# Editing a nanobody against a NIPSNAP family protein

The nanobody covered a mostly helical surface and the adjoining strands of a NIPSNAP family protein from Actinomycetes, possibly a single domain of it. This surface mixed aromatic and aliphatic side chains with charged ones. All structures and outcomes here were computed, and none was measured.

Target sequence: MFYEIRRENGFPGKGDDLARSMADQVIPVHEANGMTVLGSFRIPDEDAVVWIRRFTSVAEKVEILEAVHESAEWQGIEEAVAGVVKNSETTRLEALPGSALQ

Starting nanobody: QVQLQESGGGLVQAGGSLRLSCAASGRSLITHDNGWFRQAPGKEREFVAAIYWYFDITNYADSVKGRFTISRDNAKNTVYLQMNSLKPEDTAVYYCAADKGRGKTREYGYWGQGTQVTVSS

Predicted starting complex, target first:
């Protein structure tokens, strides 16, 4: 089991649009395809959103992301997402002892 | 419209390396999935590798895993295939492809003309 923090970097001035797209479209599509999303956050004063995901294995991560990629829901939002996301960064995380997220 | 052109093919000894490039024009590849396919004489075109634009995942045919690496440079609108530890069985015409983004996103709708890779023993 592992976690990821993923940072979505938006185009300049698109931070509010990015946050709305993430909250209303991107994250729900991922959850509908079986992803466990633990939280999502707007970074104040930046055009960026971070979200935290949990996977039981790398194999599960790949399966979920391929399902999102092939879903009709993703196909329907893909162009809008490309209009607000400039690039993304993903960092693998392990829970510290005593973390509320285990 | 996306226009794709491969380059970097040639003759190489077994165990050698080549880097194929796929330059795109007309539209940016940034929102397209990209793939590499190959076709040997008398055989059907087969999948080699894919890279997805939003998802940080890649996929490879079993026959090339650990030897080939697909990558993309969005600033240059170019997709690459780094081919290491080449074998005579890798001899083929290599095709770059991009999806159309219409309807079924799994279907590659844009194809280059191909570049020949020949691996001699």
């Amino acid at each position: 089991m592992f976690y990821e923090i993923r940072r979505e970097n938006g185009f300049p001035g698109k931070g509010d649009d990015l946050a709305r797209s993430m909250a209303d479209q991107v994250i729900p599509v991922h959850e509908a395809n079986g992803m466990t999303v633990l939280g999502s956050f707007r970074i104040p004063d930046e055009d960026a959103v971070v979200w935290i995901r949990r996977f039981t294995s790398v194999a599960e991560k790949v399966e979920i992301l391929e399902a999102v990629h092939e879903s009709a829901e993703w196909q329907g939002i893909e162009e809008a997402v490309a209009g607000v996301v400039k690039n993304s960064e993903t960092t693998r995380l392990e829970a510290l002892p005593g973390s509320a997220l285990q | 419209q996306v226009q794709l052109q491969e380059s970097g093919g040639g003759l190489v000894q077994a165990g050698g390396s080549l880097r194929l490039s796929c330059a795109a024009s007309g539209r940016s590849l940034i929102t397209h999935d990209n793939g590499w396919f190959r076709q040997a004489p008398g055989k059907e075109r087969e999948f080699v590798a894919a890279i997805y634009w939003y998802f940080d995942i890649t996929n490879y045919a079993d026959s090339v895993k650990g030897r080939f690496t697909i990558s993309r440079d969005n600033a240059k609108n170019t997709v690459y295939l780094q081919m290491n530890s080449l074998k005579p069985e890798d001899t083929a015409v290599y095709y770059c492809a991009a999806d159309k983004g219409r309807g079924k996103t799994r279907e590659y709708g844009y194809w280059g003309q191909g570049t020949q890779v020949t691996v001699s023993s």

Numbering ran sequentially along each chain, without an antibody scheme. Edited residues always belonged to the binder. Each trial was compared with the template, the best design up to that point.

## Trial 1

Serine 28 to threonine in CDR1 was paired with glycine 103 to tyrosine in CDR3. Ser28 had no steady target contact, and Gly103 grazed the target's Gln75. Computed binding stayed about level, so the template was kept. Thr28 remained unengaged and Tyr103 only brushed the target's Glu70 and Gln75, suggesting that the ring found little to rest on.

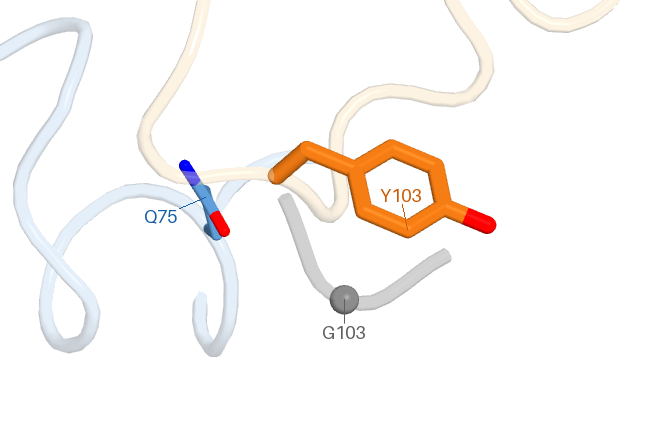
Glycine 103 to tyrosine near the target's Gln75, with the old residue gray, the new one orange and the target blue. The close-ups each come from a single predicted structure, whose polar contacts are dashed; the text goes by what most predictions agree on, which may be fewer bonds.

## Trial 2

In CDR2, the edits were tyrosine 54 to phenylalanine and phenylalanine 55 to tryptophan. Tyr54 packed against the target's Arg6, Glu8, Val26, Trp74 and Val81, and hydrogen-bonded to Glu8 and, through backbone, to Arg6. Phe55 lay against the target's Leu65, Val68, His69 and Trp74.

The modelled interaction got weaker. Phe54, lacking the hydroxyl, lost the Glu8 bond and the Arg6 packing, while Trp55 kept its neighbors and bonded to the target's His30. The missing hydroxyl may have mattered, though the larger ring could also have been responsible.

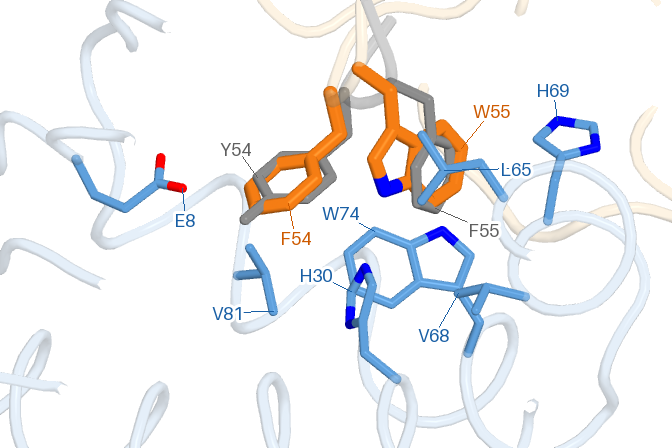
Tyrosine 54 to phenylalanine and phenylalanine 55 to tryptophan, with the target's Glu8, His30, His69 and Trp74.

## Trial 3

Phenylalanine 55 to tyrosine came with isoleucine 57 to valine. Phe55 occupied the pocket by the target's Leu65 and Trp74, and Ile57 rested on its Val62 and Leu65. By the model, this variant was far less likely to bind. No reliable pose emerged, so a poorly accommodated hydroxyl and a shortened hydrophobic contact were both only guesses.

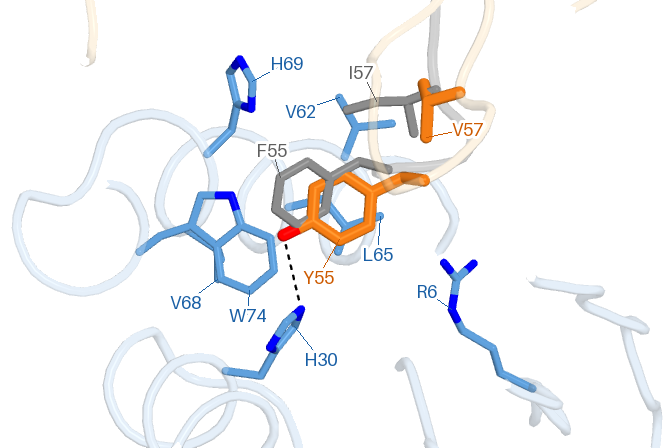
Phenylalanine 55 to tyrosine and isoleucine 57 to valine, with the target's Val62, Leu65, His69 and Trp74.

## Trial 4

The single edit was arginine 102 to glycine, at a CDR3 position without steady target contact. Computed binding went up, and this became the template. Gly102 barely reached the target's Glu79, and the binder's Trp53 stopped packing on the target's Trp74. These contacts did not explain the gain, although glycine may have let the loop settle more easily.

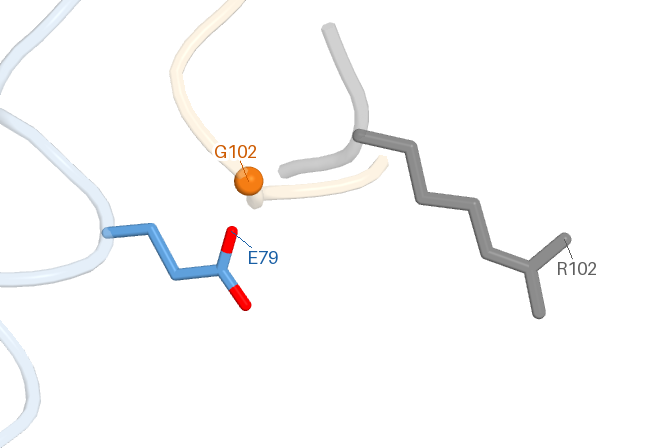
Arginine 102 to glycine beside the target's Glu79.

## Trial 5

Phenylalanine 55 to leucine replaced the ring that met the target's Leu65, Val68, His69 and Trp74. The modelled interaction became much weaker, with no dependable pose. Because this edit stood alone, it suggested that hydrophobicity was not enough: the pocket probably needed the size and flat shape of the ring.

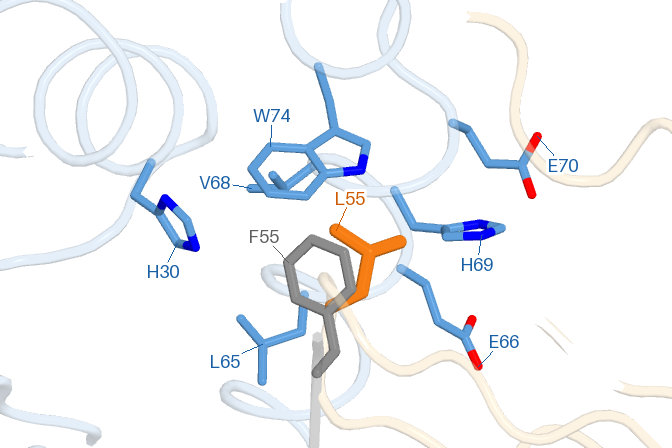
Phenylalanine 55 to leucine, overlaid on the earlier pose with the target's Leu65, Val68, His69 and Trp74.

## Trial 6

Tryptophan 53 to phenylalanine was combined with threonine 105 to valine. Trp53 hydrogen-bonded to the target's Glu78 and packed on Glu78, Val81 and Ala82, while Thr105 leaned on the target's His69.

Computed binding went down. Phe53 packed on the target's Trp74 and Ala82 but had no ring NH to offer Glu78, and Val105 had no steady contact. Either loss could have contributed. The binder's Asp56 also switched its salt bridge from the target's Lys61 to Arg6.

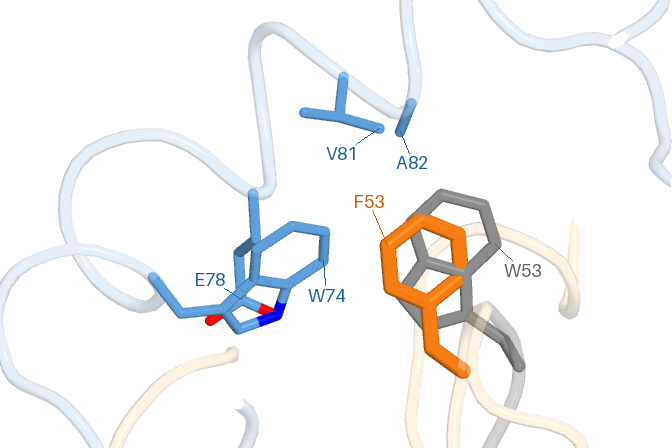
Tryptophan 53 to phenylalanine among the target's Trp74, Glu78, Val81 and Ala82.

## Trial 7

This trial joined aspartate 56 to glutamine with glycine 102 to asparagine. Asp56 formed a salt bridge with the target's Lys61, despite lying near its like-charged Glu4, and Gly102 skimmed its Glu79. The pair left the nanobody much less likely to bind, by the model, and it could not be placed with confidence. Losing the charge or restricting the CDR3 backbone might have been the cause.

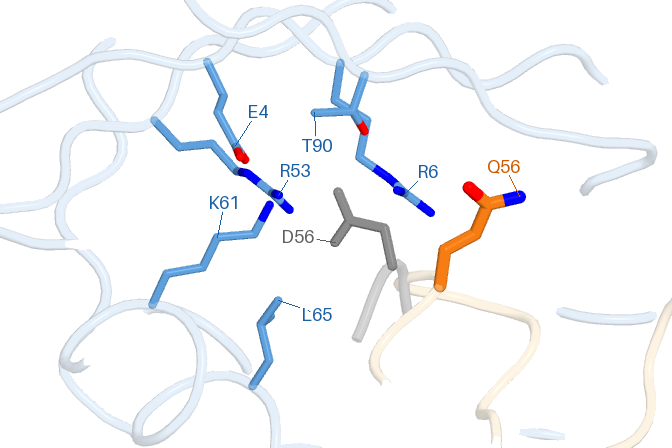
Aspartate 56 to glutamine, overlaid on the earlier pose with the target's Glu4, Arg6, Arg53 and Lys61.

## Trial 8

Isoleucine 57 to leucine altered a side chain lying on the target's Val62, Leu65 and Glu66. The modelled interaction was essentially unchanged, and the template kept Ile57. Leucine touched the same residues, so this patch apparently accepted either branching pattern at that size.

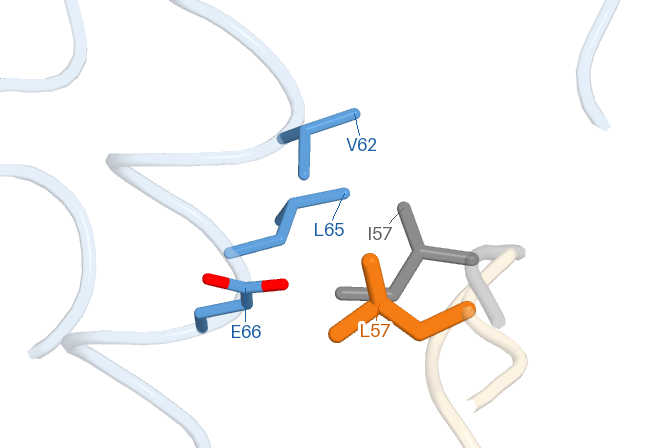
Isoleucine 57 to leucine against the target's Val62, Leu65 and Glu66.

## Trial 9

Aspartate 33 to histidine in CDR1 accompanied phenylalanine 55 to glutamine. Asp33 hydrogen-bonded to the target's His69 and sat near its like-charged Glu78, while Phe55 filled the pocket beside Trp74.

Computed binding fell steeply. The pose shifted: His33 merely packed on His69, Gln55 grazed the target's Ser88, and the binder's Tyr52 and Trp53 lost their holds on His69 and Glu78, respectively. New contacts from the binder's Arg27 and Ile30 did not compensate. Removing the ring fitted the lesson of trial 5, though His33 may have shared the blame.

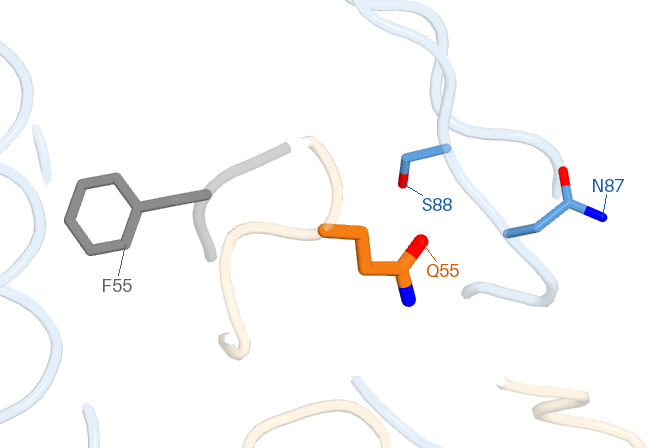
Phenylalanine 55 to glutamine in the new pose, near the target's Asn87 and Ser88.

## Trial 10

The edits were tyrosine 54 to glutamine and aspartate 56 to glutamate. Tyr54 bonded to the target's Arg6 and Glu8 and spread across Val26, Trp74, Val81 and Val85. Asp56 paired with its Lys61. The model made this design far less likely to bind and gave no trustworthy pose. Glutamine presumably could not replace the ring's broad packing, but the longer acid was not tested separately.

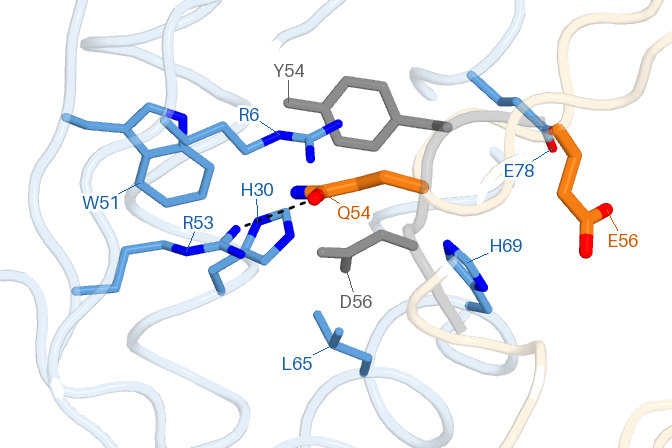
Tyrosine 54 to glutamine and aspartate 56 to glutamate, with the target's Arg6, His30, Trp51 and Arg53.

## Trial 11

Aspartate 56 to tryptophan and glycine 102 to histidine changed the partner of the target's Lys61 and the residue skimming its Glu79. The modelled interaction weakened sharply. Trp56 made no steady contact, the binder's Ile57 left the target's Val62, and His102 still only grazed Glu79. A bulky neutral ring seemed ill suited to this charged patch, but, as in trial 7, Gly102 had been replaced too.

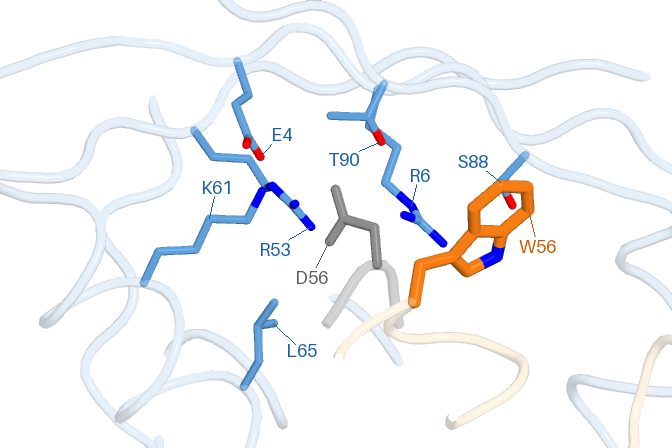
Aspartate 56 to tryptophan near the target's Glu4, Arg6, Arg53 and Lys61.

## Trial 12

In CDR3, aspartate 99 to arginine was made together with glycine 101 to proline. Asp99 lay near the target's Glu78, acid facing acid, and Gly101 had no steady contact.

Computed binding rose, and both edits entered the template. Arg99 formed a salt bridge with Glu78, Pro101 packed on Glu78 and the target's Ala82, and the binder's Gly102 gained a backbone hydrogen bond to Glu78. Turning repulsion into attraction and stiffening the loop could both have helped.

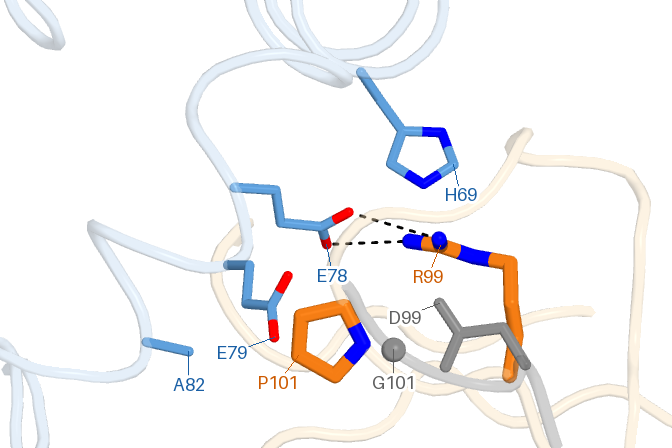
Aspartate 99 to arginine and glycine 101 to proline, with the target's His69, Glu78, Glu79 and Ala82.

## Trial 13

Tyrosine 54 to tryptophan was tried with lysine 104 to isoleucine. Tyr54 held its bonds to the target's Arg6 and Glu8 amid the hydrophobic packing, whereas Lys104 just brushed the target's Gln75.

The modelled interaction got much weaker. Trp54 kept its packing but bonded to the target's His30 instead of Glu8, and Ile104 had no steady contact. The binder's Asp33 lost its bond to the target's His69, and Asp56 lost a salt bridge with the target's Arg53. The larger ring may have displaced its neighbors, though Ile104 could not be excluded.

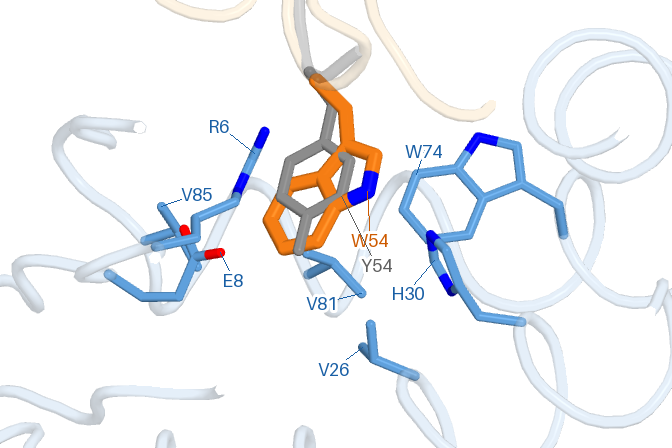
Tyrosine 54 to tryptophan among the target's Arg6, Glu8, His30, Trp74 and Val81.

## Trial 14

Arginine 99 to tyrosine replaced the side chain bridging to the target's Glu78. The result was less likely to bind, by the model. Tyr99 scarcely touched Glu78, and the backbone bond from the binder's Gly102 disappeared, although its Arg106 now reached Glu78 and the target's His69. This lone edit supported a contribution from Arg99 itself, probably through its charge.

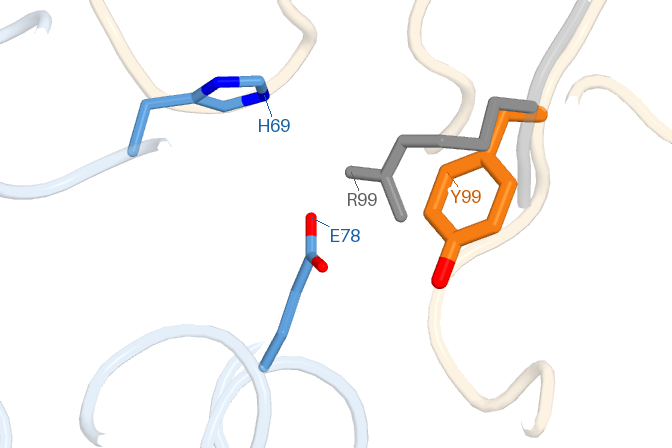
Arginine 99 to tyrosine beside the target's His69 and Glu78.

## Trial 15

Aspartate 33 to threonine went with glycine 103 to asparagine. Asp33 bonded to the target's His69 near Glu78, and Gly103 lightly touched its Gln75. Computed binding dropped. Thr33 only brushed His69 and Glu78, and Asn103 only Gln75 and Glu78. The lost hydrogen bond may have outweighed the relief of repulsion, though the two edits were not separated.

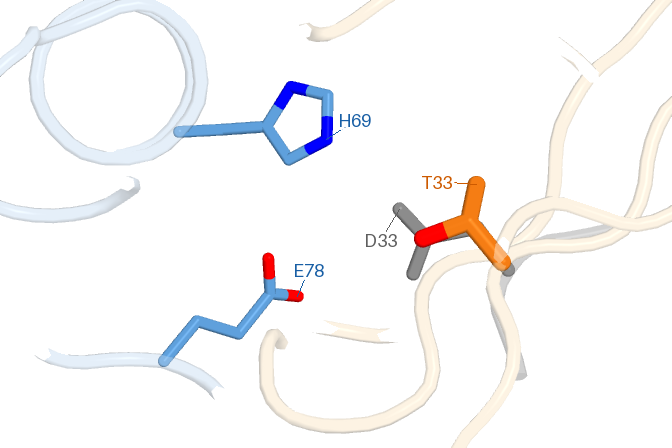
Aspartate 33 to threonine near the target's His69 and Glu78.

## Trial 16

Threonine 31 to asparagine was paired with threonine 105 to proline. Thr31 grazed the target's Ala82, while Thr105 packed on its His69 and Gln75 and hydrogen-bonded to Glu70.

The modelled interaction got stronger, and both edits were kept. Asn31 still only grazed Ala82, and Pro105 packed on Glu70 without the hydrogen bond. The contacts did not account for the gain. Proline may have steadied CDR3, but neither edit was tested alone.

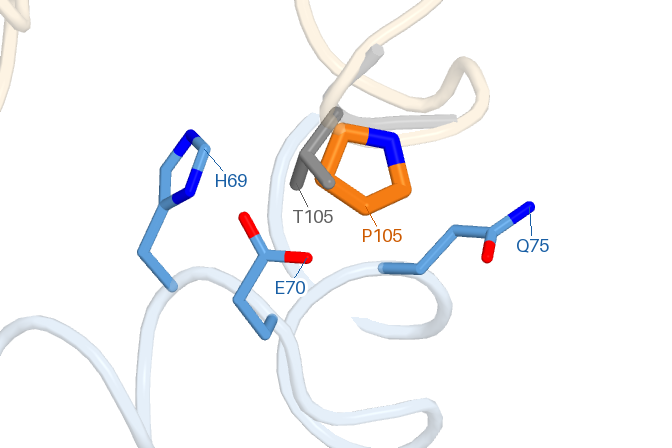
Threonine 105 to proline, with the target's His69, Glu70 and Gln75.

## What the predictions favored

The best design came from trial 16 and carried Asn31, Arg99, Pro101, Gly102 and Pro105. Its interface was confidently predicted, and its computed binding was far above that of the start.

Final nanobody: QVQLQESGGGLVQAGGSLRLSCAASGRSLINHDNGWFRQAPGKEREFVAAIYWYFDITNYADSVKGRFTISRDNAKNTVYLQMNSLKPEDTAVYYCAARKPGGKPREYGYWGQGTQVTVSS

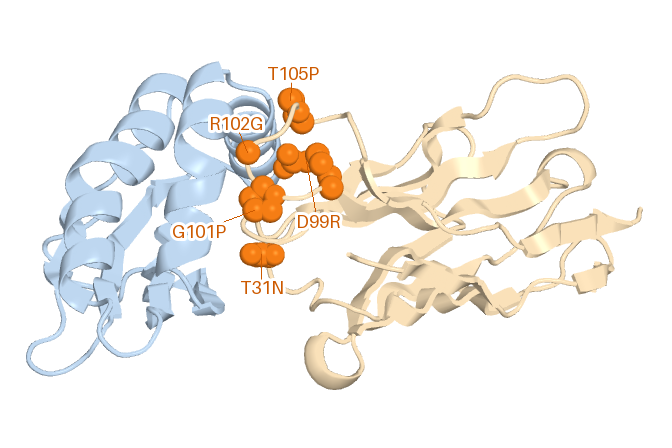
The whole final complex, with the target pale blue, the binder pale orange and side chains that differ from the start as orange spheres.

The predictions favored an aromatic CDR2 core: Phe55 in the target's Leu65, Val68, His69 and Trp74 pocket, Tyr54 packing on Val26 and Val81 while bonding to Glu8, and Trp53 donating a hydrogen bond to Glu78. Around this core, they favored small acids at binder positions 33 and 56, facing the target's His69 and Lys61, and isoleucine or leucine at 57.

In CDR3, they favored Arg99 opposite the target's Glu78 and Gly102, alongside prolines at 101 and 105 whose separate worth was untested. The binder's Arg106, never edited, paired with the target's Glu70. The changes to avoid, by the model, were losing the ring at 55 or the arginine at 99 and, on the less certain evidence of paired edits, altering any of the three core rings or replacing Asp33 or Asp56.